The target is a beta-lactamase-inhibitor-like, PepSY-like protein from Niabella, or possibly one domain of it: MKHAFYQQWRVFGRRAIERVSCILFCWMVSGAHAAAQATGIPGDIAELFYIQYPYATDLKCLVKEGRTTIDFLMKNEKYEAVYKKSEWKYTIMDFSFDRLPEKIKAGFRRSRLGTAVVADVDVVYVPSGYETYRFQLQDTLSAKKYHYFSESGKLLHTPASQN

The starting design is a 66-residue minibinder: SSLREMFKEFAKFFGSPDGKEFVRLYRKSKKGTLTPSERKRYEELNKEFQKLLKEFKKAEDEYDNQ

Predicted starting complex, target first:
Amino acid sequence: MKHAFYQQWRVFGRRAIERVSCILFCWMVSGAHAAAQATGIPGDIAELFYIQYPYATDLKCLVKEGRTTIDFLMKNEKYEAVYKKSEWKYTIMDFSFDRLPEKIKAGFRRSRLGTAVVADVDVVYVPSGYETYRFQLQDTLSAKKYHYFSESGKLLHTPASQN
Amino acid sequence: SSLREMFKEFAKFFGSPDGKEFVRLYRKSKKGTLTPSERKRYEELNKEFQKLLKEFKKAEDEYDNQ
Repeated sequence: MKHAFYQQWRVFGRRAIERVSCILFCWMVSGAHAAAQATGIPGDIAELFYIQYPYATDLKCLVKEGRTTIDFLMKNEKYEAVYKKSEWKYTIMDFSFDRLPEKIKAGFRRSRLGTAVVADVDVVYVPSGYETYRFQLQDTLSAKKYHYFSESGKLLHTPASQN
Repeated sequence: SSLREMFKEFAKFFGSPDGKEFVRLYRKSKKGTLTPSERKRYEELNKEFQKLLKEFKKAEDEYDNQ
């Protein structure tokens, strides 16, 4: 679903501004990594992103409908950071059901969703500092309906900060 | 600690009042508009962030899911 947006990579014309920002940040991270990756990120979001994720590589930025997403790699794991109005909203890590802690698997099986087929799982990092697990179910995949489980394996009601 | 634990610690920091103030002051530092009191506060918060970043670097270096 999101991979279709990666084909719209036309933002590298802003390199000069992004290179300067990356160079100023480089003493904290490898400058070669930052310079090679920085393209097309709005300046105020770039300032925040690079201090949040100094070791990120393979950046892909998409700006759509007031939302900025930055896909990146870190140690072969795939992430997406989400920003609105220059404010960090959350970061997801691509994951899978099989990788889940048993506590979370058990929580899913006990929930009202426990008989559904899981299509996808992500780990979600939010400003409150909690880690949650985002599930997509096969029967509602096209509706982009997400279900969230806490670190303790409880099915959460929609969080207040959820879009 | 694992890299995922450091993602949680970074999320907790950047979502906290101190982390939000750090980002605001960082942006002012880049523009050269910090007041003397803001510079003192920025340096305090930057020390906290540098400790966290050092731990993050160690966790990244130790990550071996490959």

The site has an acidic end, where the target's Asp44 and Glu47 share a helix with Leu48, Ile51 and Gln52. The binder's second helix lies here. Its first helix reaches from the target's Ile51 to strands carrying Tyr79, Trp88, Met93, Tyr125 and Glu131, and its third runs past the target's Tyr55, Met74 and Lys75.

All structures and outcomes here are computed predictions of the interface, not measurements. Each variant is made from, and compared with, the best design so far, called the baseline.

Is a variant with Arg4Leu, Phe22Leu and Tyr26Asn a stronger binder?

Result: No, it is predicted to be far weaker, with no reliable bound arrangement. In the baseline, Arg4 in the first helix rests against the target's Met93 and Phe95, forms a salt bridge with its Glu131 and hydrogen bonds to its Tyr133. Leucine cannot make those polar links. The second helix also gives up the rings of Phe22 and Tyr26 beside target Ile51, so the cause could lie in either place.

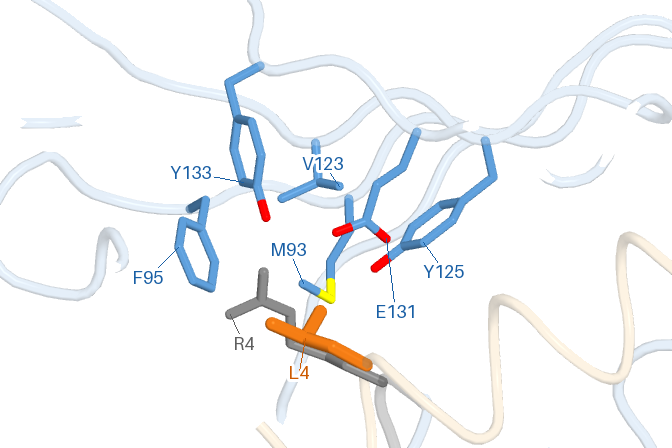
Arg4Leu near target Met93, Phe95, Glu131 and Tyr133, with the old side chain gray, the new one orange and target residues blue. Each close-up shows one of several predicted models, with close polar atoms joined by dashes; the description keeps to bonds found in a majority of the models.

Do Phe10Leu, Phe14Ser and Phe49Met weaken the binder?

Result: Yes, predicted binding is much weaker, and the binder finds no convincing placement. In the first helix, Phe10 meets target Gln52 and Phe14 covers target Ile51 and Gln52. Phe49, in the third, grazes the same isoleucine. Losing these rings together may strip too much nonpolar surface from one patch.

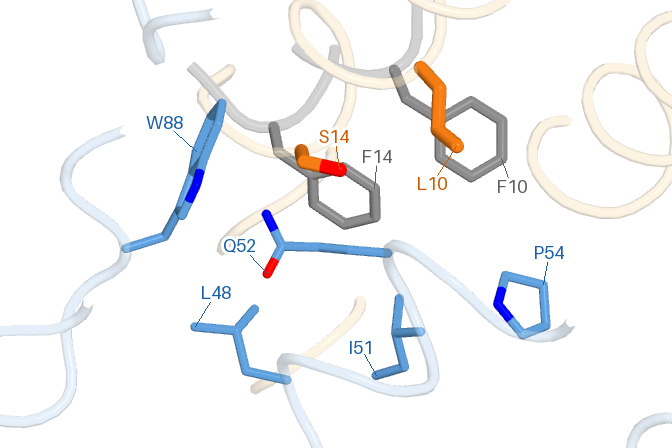
Phe14Ser and Phe10Leu near target Leu48, Ile51 and Gln52.

Would Leu3Val, Arg4Lys and Arg27Lys leave binding unaffected?

Result: No, modelled binding drops sharply, leaving no trustworthy complex. Leu3, early in the first helix, only brushes target Tyr79. Arg4 pairs with target Glu131, while Arg27 in the second helix bonds to target Glu47 and the backbone of Asp44. Lysine keeps the charge but offers fewer hydrogen bonds than arginine. That may matter, though the smaller valine cannot be excluded.

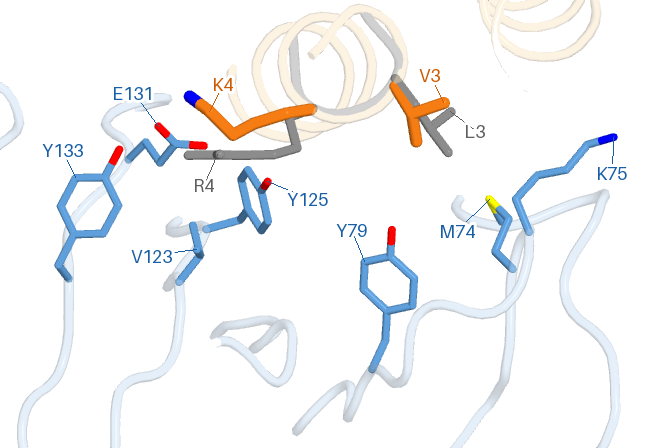
Arg4Lys and Leu3Val near target Tyr79, Glu131 and Tyr133, with the variant laid onto the earlier design's pose.

What is the net effect of Lys8Ser, Phe10His and Tyr26Arg?

Result: A large predicted loss. Serine at 8, in the first helix, still touches target Tyr125 but loses lysine's contact with target Glu131 and its salt bridge to Glu151. His10 only skims target Gln52, while Arg26 stays against target Ile51. New contacts elsewhere with target Tyr125 and Thr91 apparently do not compensate. The lost salt bridge is one suspect among several.

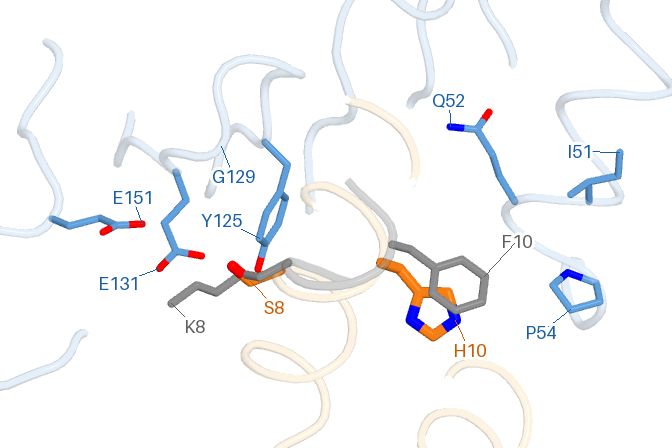
Lys8Ser and Phe10His near target Gln52, Tyr125, Glu131 and Glu151.

What would you expect from Phe49Tyr?

Result: Expect stronger binding, according to the prediction. Where phenylalanine only grazes target Ile51, tyrosine settles against it and hydrogen bonds to its backbone. The binder's Phe22 also closes in on that isoleucine. The added hydroxyl seems to secure a loose contact without sacrificing the ring. This variant becomes the baseline.

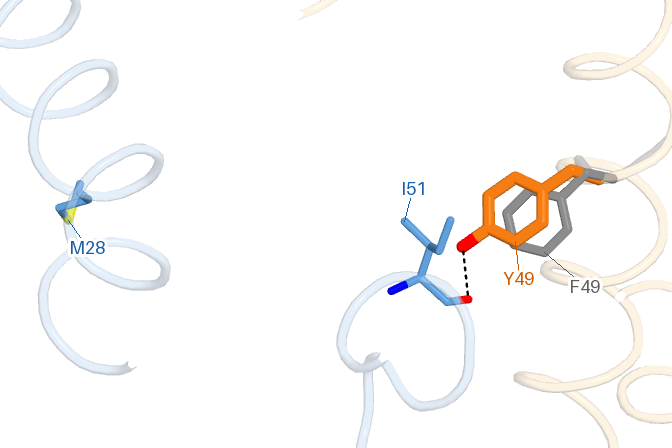
Phe49Tyr with target Ile51 and Met28.

Would you keep Leu3Ala or drop it?

Result: Drop it, since computed binding suffers badly. Leucine lightly touches target Met74 and Tyr79, and alanine has no lasting contact. At the binder's far end, Tyr63 loses its hold on target Glu77. Such faint contacts at position 3 hardly explain so large a loss, though leucine may help support the binder's own helices.

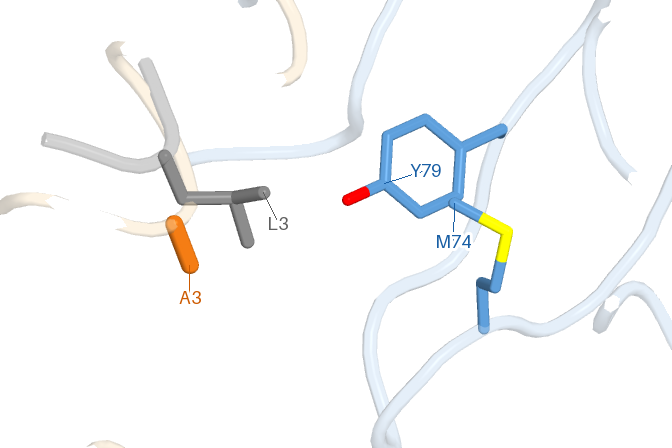
Leu3Ala near target Met74 and Tyr79.

Is the Phe10Leu variant a stronger binder?

Result: No, it is predicted to bind about as well, and the baseline stays. Leucine makes only glancing contact with target Gln52, so the ring's fuller contact seems dispensable. This shifts suspicion for the earlier triple variant's loss toward Phe14Ser or Phe49Met.

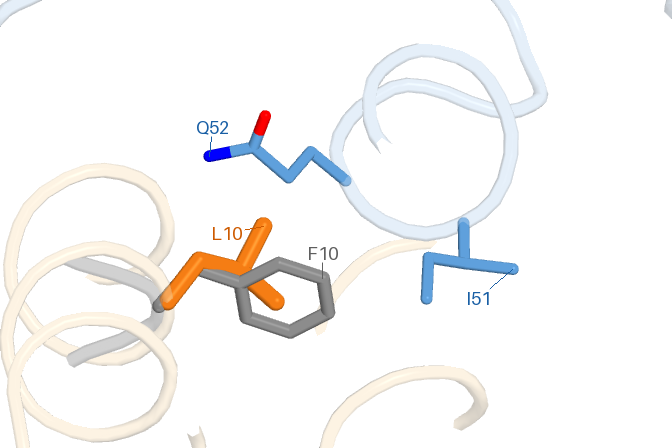
Phe10Leu near target Ile51 and Gln52.

Does Lys57Arg make the binder weaker?

Result: Yes, weaker in the model. Arginine, in the third helix, keeps lysine's contact with target Tyr55 and adds a hydrogen bond to it. But the binder shifts on the target, and its Tyr63 no longer lies against target Glu77. The new bond may come at the expense of the wider fit.

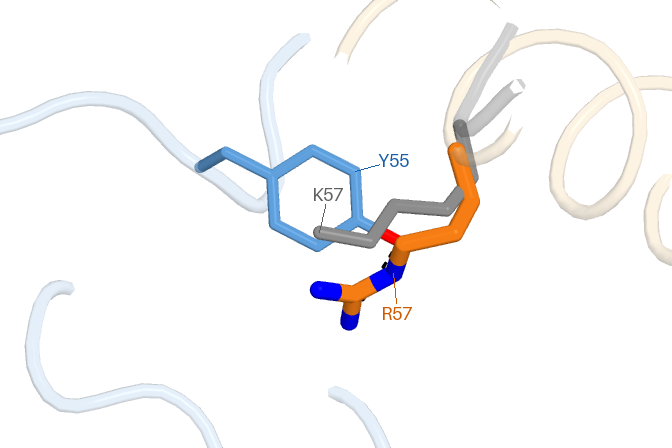
Lys57Arg beside target Tyr55.

Is it true that Arg27Glu would leave binding as it is?

Result: No, predicted binding falls. Arginine touches target Asp44, hydrogen bonds to its backbone and forms a salt bridge with target Glu47. Glutamate loses all this and puts a negative charge close to Glu47, where repulsion probably adds to the cost.

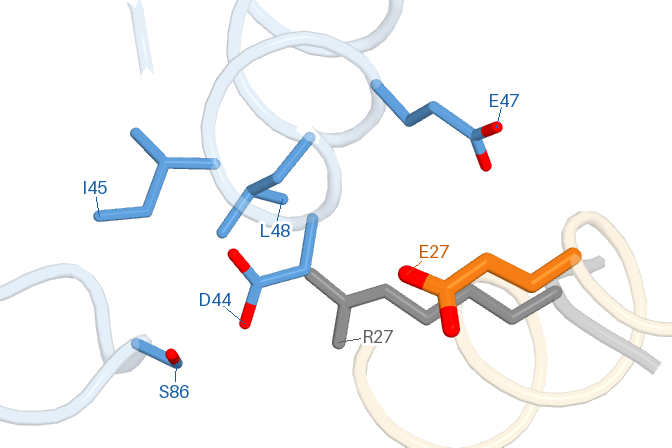
Arg27Glu near target Asp44 and Glu47.

What do Arg4Gly, Phe10Met and Ala11Lys do to binding overall?

Result: They bring a large computed loss, with no dependable docking. Glycine removes the side chain that links to target Glu131 and Tyr133, and it tends to loosen helices. Ala11, in the first helix, sits against target Trp88, where a long lysine may not fit. Methionine replaces the ring beside target Gln52, a milder suspect given that leucine is tolerated there.

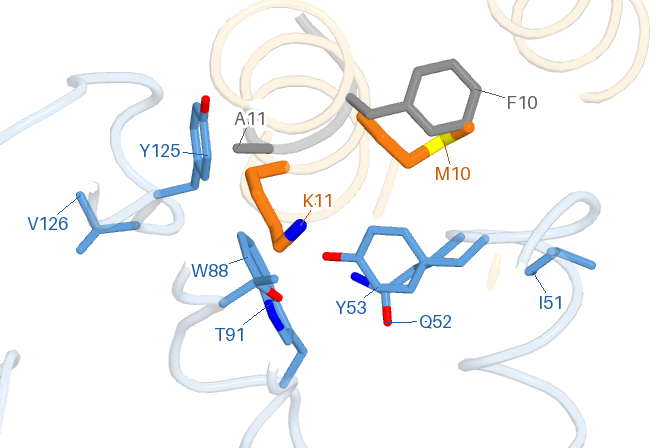
Ala11Lys and Phe10Met near target Gln52 and Trp88, with the variant laid onto the earlier design's pose.

What should we expect from Lys30Arg, Lys31Arg and Glu60Tyr?

Result: Stronger binding is predicted. In the baseline's second helix, Lys30 just reaches target Glu47 and Lys31 has no stable partner. Both arginines form salt bridges with Glu47, and Arg31 also pairs with target Asp44. In the third helix, Tyr60 keeps glutamate's contacts with target Tyr55 and Lys75, adds Met74 and gains a backbone hydrogen bond with Lys75.

Broad, positive arginine tips suit an acidic patch, and a ring suits tyrosine and methionine neighbors, so either end could supply the gain. All three replacements enter the baseline.

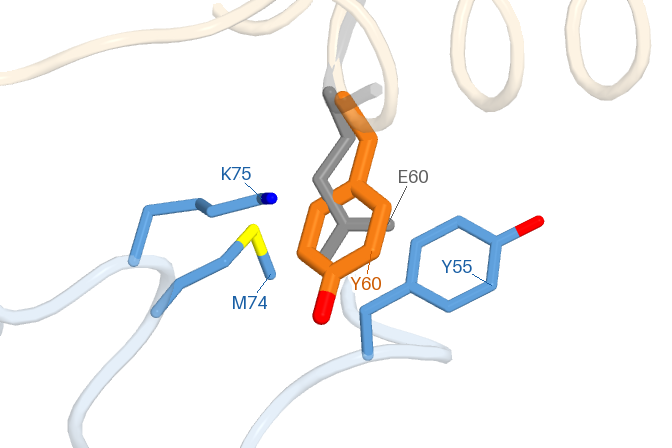
Glu60Tyr among target Tyr55, Met74 and Lys75.

Should a variant with Arg27Ile, Arg30Ala and Tyr60Trp be kept or dropped?

Result: Dropped, as modelled binding declines. Ile27 touches target Asp44 but makes no polar bonds, and Ala30 scarcely reaches target Glu47. The binder's Arg31 loses its bridge to Glu47 too. Trp60 keeps tyrosine's neighbors but not the backbone hydrogen bond with target Lys75. Thinning the positive cluster is a plausible cause, although tryptophan may contribute.

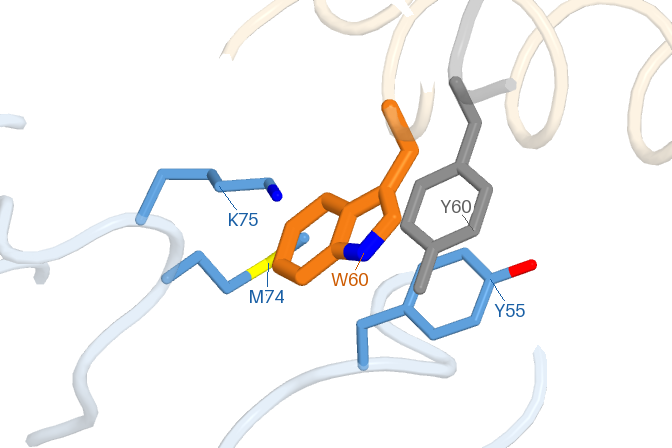
Tyr60Trp among target Tyr55, Met74 and Lys75.

Do Arg4Phe, Phe7Leu and Phe10Gln make a stronger binder?

Result: No, predicted binding is about the same, so none is carried forward. Phe4 stays against target Met93 and Phe95 without arginine's polar links. Leu7, also in the first helix, keeps target Tyr79 and Tyr125 but lets go of Tyr53 and Met74. Gln10 hydrogen bonds to the backbone of target Gln52 and reaches Tyr53. Gains may offset losses, but the salt bridge at position 4 looks dispensable in this combination.

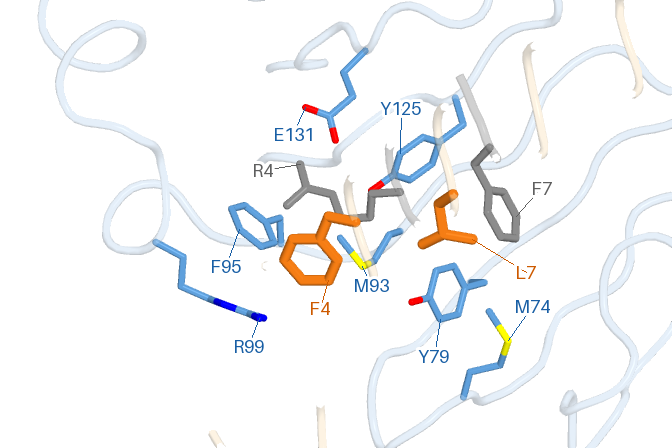
Arg4Phe and Phe7Leu near target Tyr79, Met93, Phe95 and Tyr125.

Is the binder weaker with Phe10Tyr, Phe22Leu and Asn65Thr?

Result: Yes, it is computed to be weaker. Tyr10 meets target Gln52 much as phenylalanine does. Leu22 loses touch with target Ile51, as does the binder's Tyr26. In the binder's tail, Thr65 touches target Lys75 but lacks asparagine's hydrogen bond to its backbone. Either the uncovered isoleucine or the missing bond could be responsible.

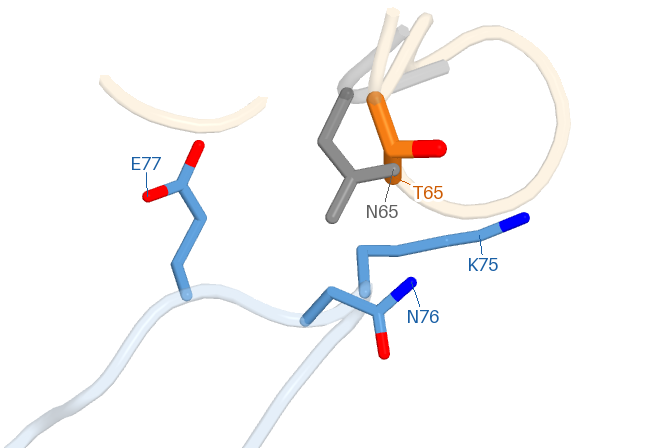
Asn65Thr near target Lys75, Asn76 and Glu77.

Would Phe14Ser on its own leave binding unchanged?

Result: No, predicted binding drops steeply. Phenylalanine lies across target Leu48, Ile51 and Gln52, whereas small, polar serine leaves them all and touches target Trp88 instead. This points to Phe14 as a hydrophobic anchor, and its removal could be enough to explain the earlier loss alongside Phe10Leu and Phe49Met.

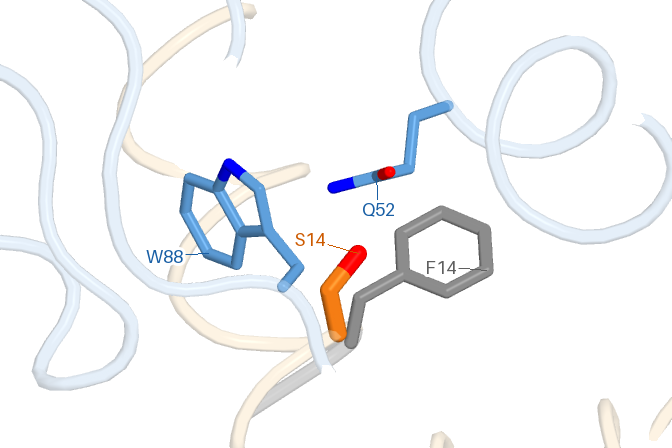
Phe14Ser near target Gln52 and Trp88, with the old binder laid onto the new pose.

What is the net effect when the baseline takes Arg4Phe, Tyr26His and Arg27Ile?

Result: Essentially none is predicted, and the baseline stays. Phe4 trades arginine's polar links for contact with target Glu77, while keeping Met93 and Phe95. His26 holds on to target Ile51 but not Glu47. Ile27 keeps only its touch on target Asp44, and the binder's Arg31 loses its bridge to Glu47. Arg27 is thus replaceable here, perhaps because Arg30 remains or because Phe4 compensates.

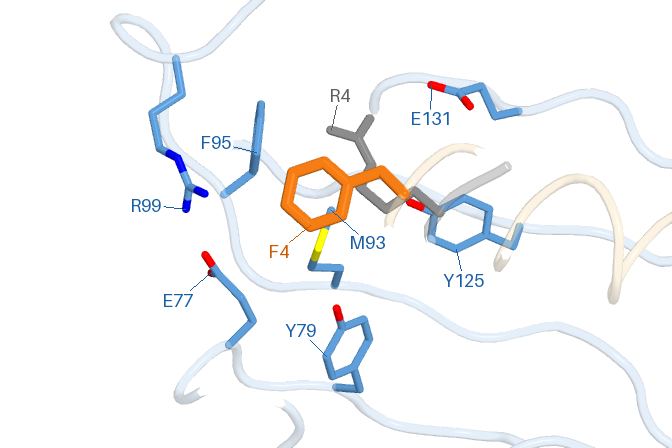
Arg4Phe near target Glu77, Met93, Phe95 and Glu131.

The best design overall carries Phe49Tyr, Lys30Arg, Lys31Arg and Glu60Tyr. It has a confidently modelled interface and is predicted to bind far better than the starting design: SSLREMFKEFAKFFGSPDGKEFVRLYRKSRRGTLTPSERKRYEELNKEYQKLLKEFKKAYDEYDNQ

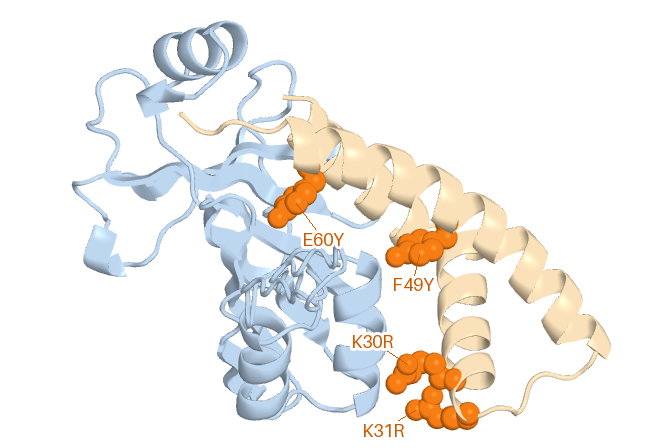
The final complex, with the target pale blue, the binder pale orange and side chains that differ from the start as orange spheres.

The predictions favor a binder that covers the target's Leu48 and Ile51 with aromatic side chains. Phe14 and Tyr49, with its hydrogen bond to the target backbone, have the most direct support, while Phe22 and Tyr26 complete the patch. Facing target Asp44 and Glu47, they favor a positive cluster at binder positions 27, 30 and 31. Arginine at 30 and 31 helps as a package with Tyr60, whose ring lies among target Tyr55, Met74 and Lys75.

Along the first helix, the predictions favor keeping Leu3 and, less certainly, Lys8 and a small residue at 11. Position 4 appears to suit arginine or phenylalanine against target Met93 and Phe95. Variants with leucine, lysine or glycine there fare badly, though always alongside other replacements. Position 10 is more forgiving. The clearest things to avoid are serine at 14, alanine at 3, a negative charge at 27 and arginine at 57, where an extra hydrogen bond still comes with weaker predicted binding.